User: The target is an SCP2 domain-containing protein from Thermotogota.

Target sequence: MTAEKIARIIKEHFDEISVGDFSGTFQIIVHGETSEAFSFIFSEGKMEFAKGKIDNPDCTIETDEATFQALLEGTKRPMAAFMTGKLKVTGNLDLALKFGQMLG

Starting binder: SEEARIEEEMREVEEFFEEAAREMDNMSPEEQRRVLRRMLRIIRSVVRRLGDSEEGRRYVAAFLIMYILFSIEFRIRARRRR

All structures and outcomes here are computed, and none is measured. What does the binder swap L64->M do?

Reply: It is predicted to weaken binding greatly. L64, in the binder's third helix, rests against target A96, whereas the methionine mutant has no reliable placement. The site may prefer a branched side chain to a longer, flexible one.

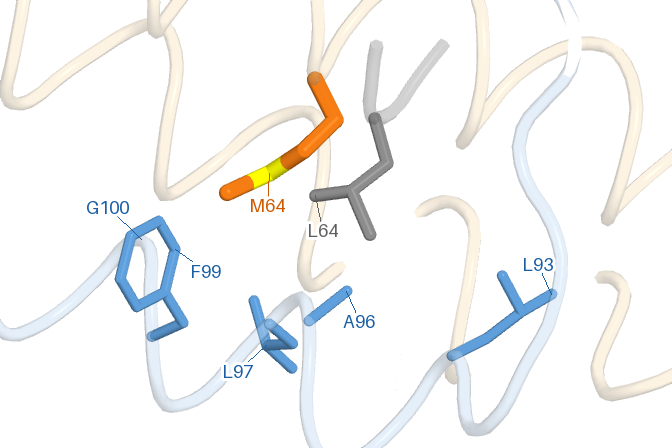
L64->M near target L93, A96 and L97, with the old side chain gray, the new one orange and target residues blue. These views use one predicted model apiece and draw its polar contacts as dashes; the discussion ignores those that don't recur across predictions.

User: What about I68->D, a turn further along?

Reply: This mutant ranks far worse. I68 touches target F99 and L103, and with aspartate no convincing complex forms. Burying a charge among those nonpolar residues is probably costly. The starting binder remains the template.

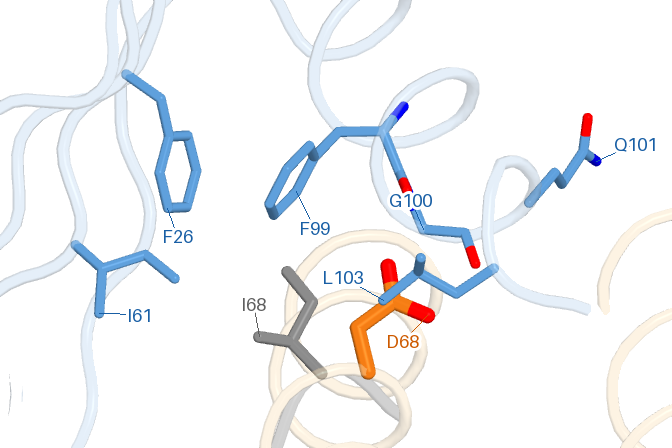
I68->D beside target I61, F99 and L103.

User: And F17->Y/R75->L?

Reply: Predicted affinity is about unchanged. In helix 1, F17 has no steady target contact, while tyrosine meets target P78 and hydrogen-bonds to the L71 backbone. In helix 3, leucine stays against target H13 but loses arginine's hydrogen bonds to H13 and the L103 backbone. The pair is not kept.

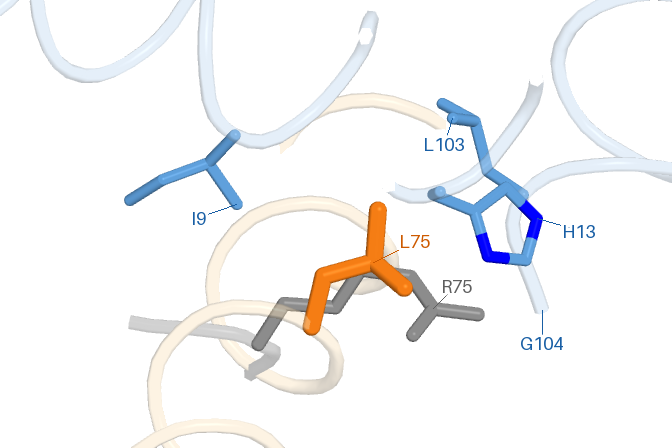
R75->L near target I9, H13 and L103.

User: How does A62->V/L64->H fare?

Reply: It scores far below the template. In helix 3, A62 grazes target F82 and L64 meets A96, but the mutant cannot be placed with confidence. Polar histidine may suit that nonpolar patch poorly, although valine could contribute too.

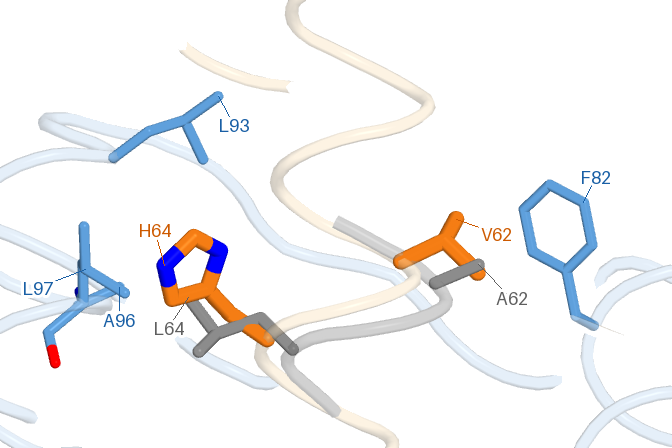
A62->V/L64->H laid onto the template's pose, near target F82, A96 and L97.

User: What does R75->L do alone?

Reply: Predicted affinity increases, and this mutant becomes the template. Leucine gives up the hydrogen bonds to target H13 and the L103 backbone, and lies against both I9 and H13. Nonpolar contact seems worth more here than those bonds. Elsewhere, binder A61, A62 and L64 gain contacts, while R44, F63 and I68 lose some. By comparison, F17->Y appears to cancel this benefit in the earlier pair.

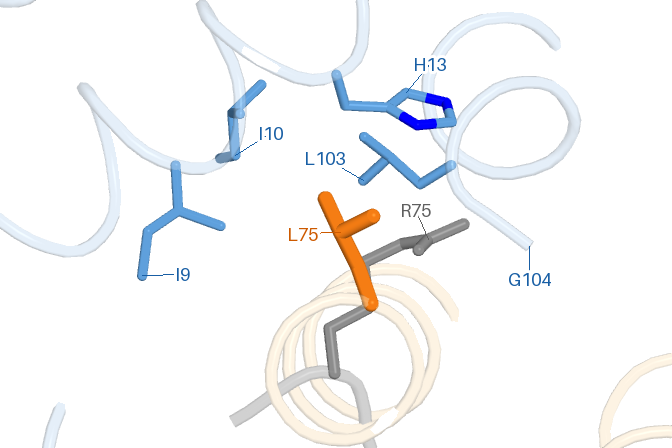
R75->L with target I9, I10, H13 and L103.

User: What happens with I68->V/I76->A?

Reply: The mutant ranks about level with the template, which stays. In this template I68 touches target A96, and valine meets I61 and F99 instead. Further along helix 3, alanine keeps isoleucine's contact with target I9 but loses M1. Smaller nonpolar side chains seem tolerable at both sites.

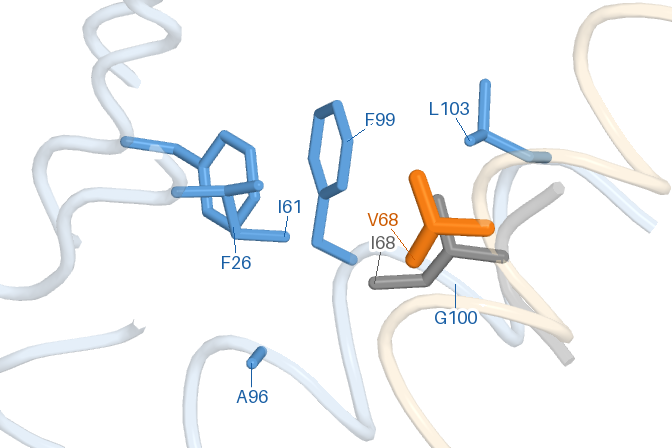
I68->V among target I61, A96 and F99.

User: And R57->V/Y67->L?

Reply: Predicted binding is much weaker. In helix 3, R57 only brushes target G91 and L93, while Y67 lies across L97, G100 and Q101. The mutant has no dependable pose. Losing the broad aromatic ring is a plausible cause, but neither swap is isolated.

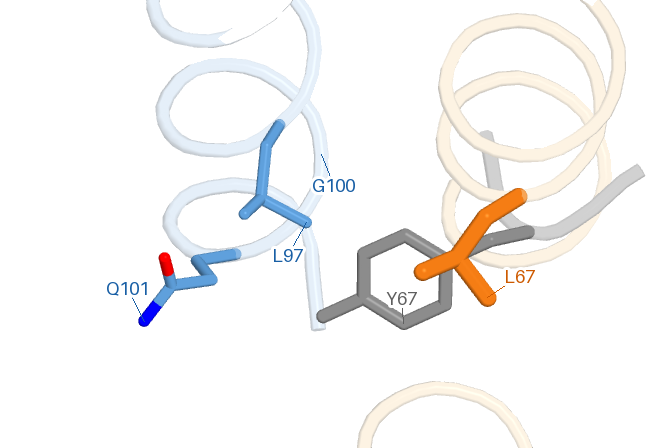
Y67->L overlaid on the template's pose, beside target L97, G100 and Q101.

User: What about I65->W/E73->T?

Reply: It ranks worse. In helix 3, I65 contacts target I61, L87 and V89; tryptophan keeps the first two and trades V89 for T63. Binder position 73 only skims target L72 either way, and binder F74 loses target G104. The bulky ring may shift the helix, though threonine's share is unknown.

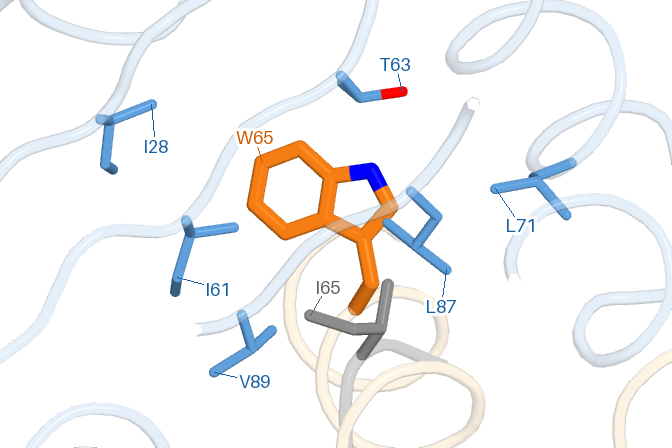
I65->W among target I61, T63, L87 and V89.

User: How does R79->N compare?

Reply: Predicted affinity decreases. R79, late in helix 3, lies against target E12 and forms a salt bridge with E16. Short, neutral asparagine hardly reaches E12 and loses the bridge, suggesting that this acidic patch favors a long, positive side chain.

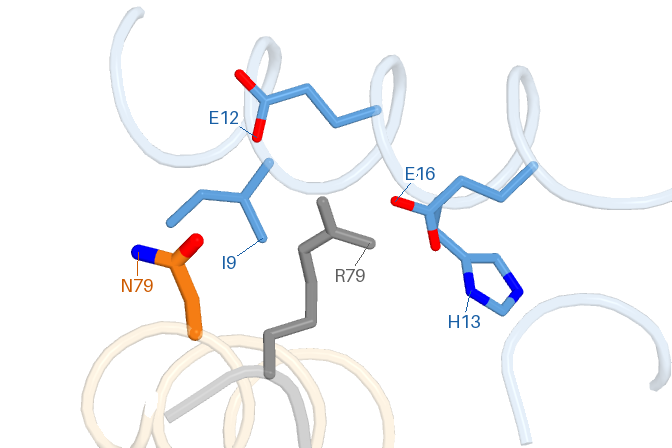
R79->N near target E12, H13 and E16.

User: What comes of E14->I/L75->G?

Reply: This pair is predicted to weaken binding sharply. E14, in helix 1, forms a salt bridge with target R77, touches P78 and hydrogen-bonds to the M79 backbone, while binder L75 covers target I9 and H13. No trustworthy complex emerges for the mutant. Isoleucine cannot make those polar bonds, and glycine removes a side chain and tends to loosen helices, so either could be responsible.

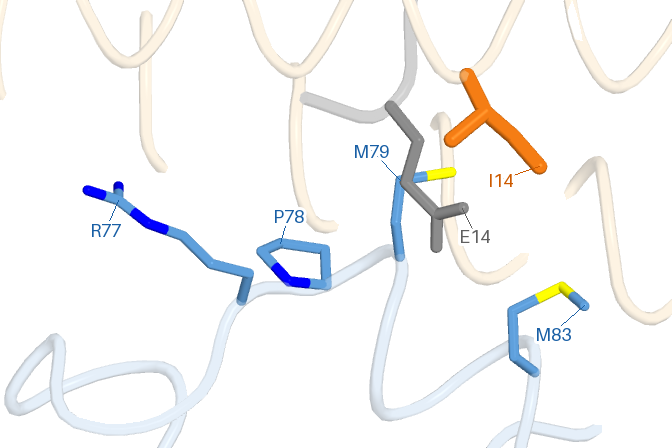
E14->I beside target R77, P78 and M79.

User: And L40->I/A62->P?

Reply: It scores about the same, so the template stays. In helix 2, isoleucine preserves leucine's contacts with target L97 and Q101. Proline keeps alanine's contact with target M79 and exchanges P78 for F82. Proline often strains a helix, but this pair shows no clear net cost.

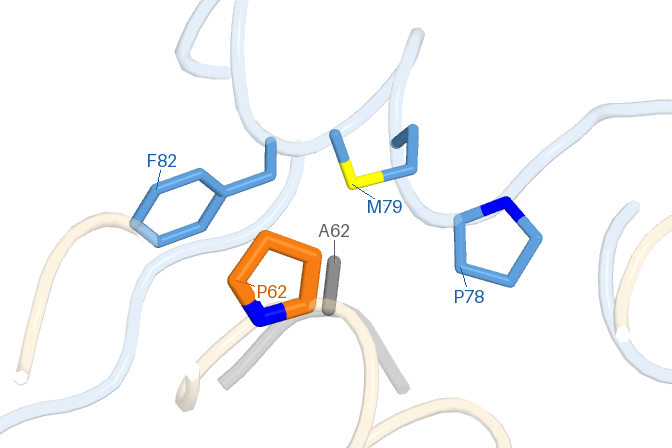
A62->P next to target P78, M79 and F82.

User: What does L69->I/I76->F do?

Reply: Predicted binding is stronger, and both helix 3 swaps join R75->L in the template. Isoleucine meets target F68, L71 and L72, just as leucine does. Phenylalanine retains target M1 and I9 and adds K5, while binder I72 gains target I9 and F68, although a few contacts elsewhere disappear. A snugger fit along this stretch may explain the gain, which belongs to the pair.

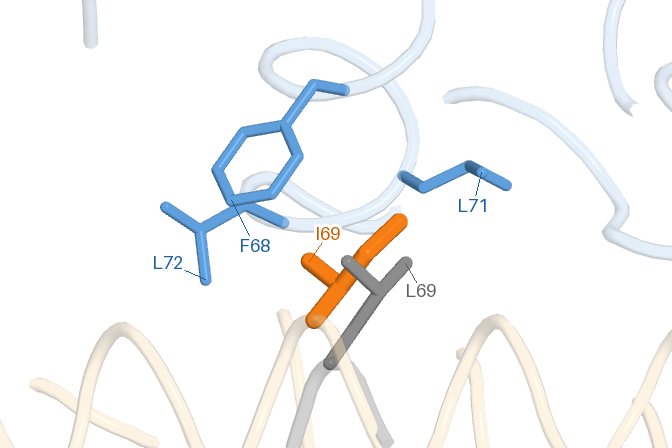
L69->I against target F68, L71 and L72.

User: How about R57->L/L75->T?

Reply: That mutant ranks far worse. In the template, R57 touches target L93, and L75 meets target I9, H13 and L103; after the swaps, the binder's position is uncertain. Small, polar threonine may cover leucine's patch poorly. However, both mutants that replace R57 fare badly, so the arginine may matter as well.

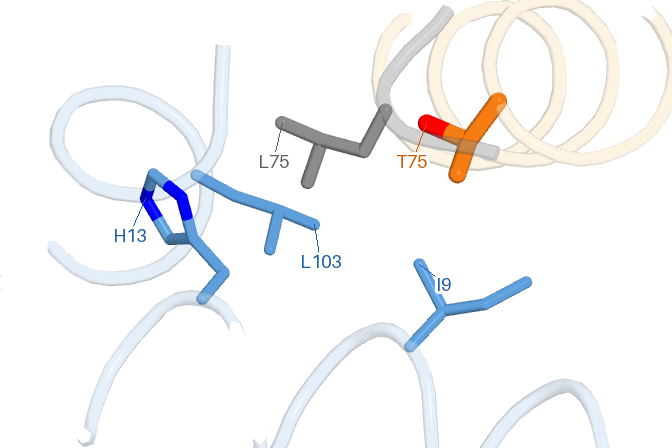
L75->T laid onto the template's pose, near target I9, H13 and L103.

User: And I69->M?

Reply: Predicted affinity decreases steeply. Methionine still reaches target F68 and L72 but loses L71. In helix 1, binder E14 and E18 lose contacts with target R77, and R22 with G74. A branched residue at 69, leucine or isoleucine, may help seat the neighboring helix too.

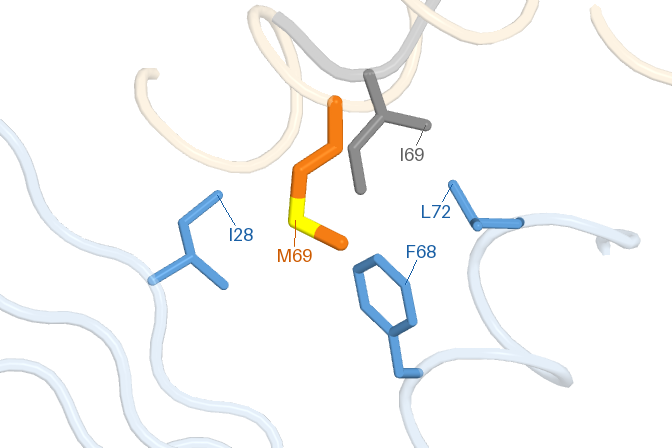
I69->M near target I28, F68 and L72, with the old binder laid onto the new pose.

User: What happens with R44->L/L64->Y?

Reply: The mutant scores far below the template. R44, in helix 2, scarcely reaches target Q101, whereas L64 sits against target A96 and L97. The mutant lacks a credible pose. Crowding by tyrosine would fit the methionine and histidine results at 64, though R44->L cannot be excluded.

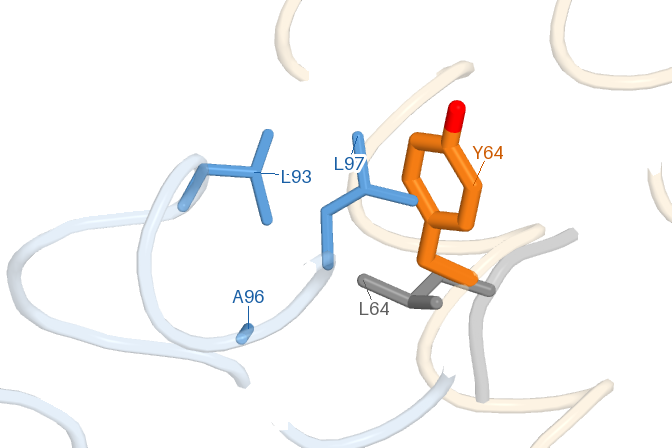
L64->Y superimposed on the template's pose, beside target L93, A96 and L97.

User: What about L64->V/I65->G?

Reply: It ranks better and becomes the template. Valine keeps target L97 but releases A96, and glycine only grazes target I61, L87 and V89, which isoleucine contacts directly. Binder A21 gains target L72, and binder L40 and I43 gain L97, while binder I68, I69 and I72 lose some contact. Less bulk may let the other helices settle closer, but the local contacts do not explain the gain, and neither swap is tested alone.

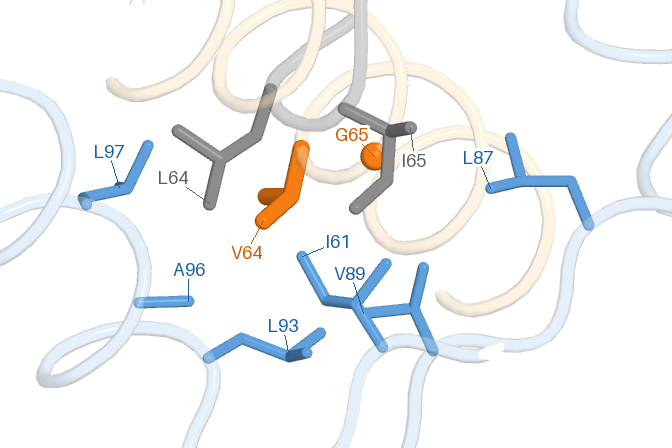
L64->V/I65->G near target I61, L87, V89, A96 and L97.

User: Which design is best overall?

Reply: The one carrying L64->V/I65->G/L69->I/R75->L/I76->F. It ranks far better than the start and has a confidently predicted interface.

Final binder: SEEARIEEEMREVEEFFEEAAREMDNMSPEEQRRVLRRMLRIIRSVVRRLGDSEEGRRYVAAFVGMYIIFSIEFLFRARRRR

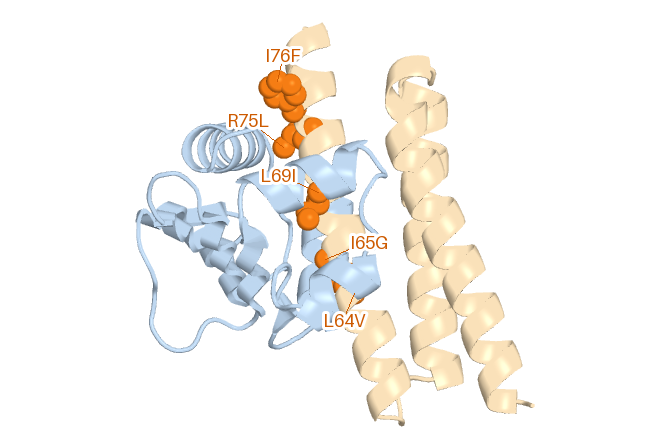
The whole final complex, with the target pale blue, the binder pale orange and side chains that differ from the start as orange spheres.

User: What does this target want from a binder?

Reply: The predictions favor a largely nonpolar face on helix 3. That means leucine or valine at 64 by target L97, isoleucine or valine at 68 by target F99, and isoleucine or leucine at 69 by target F68 and L72. Binder I72, L75 and F76 cover the target's N-terminal helix, and Y67 lies over target L97 and G100. Position 65 needs no side chain, at least alongside V64. At the edges, acidic E14 pairs with target R77, and basic R79 with target E12 or E16.

The predictions disfavor methionine at 64 or 69, aspartate at 68 and asparagine at 79. Less certainly, because the evidence comes from paired swaps, they also disfavor rings at 64 or 65, glycine or threonine at 75, and replacing binder E14, R57 or Y67.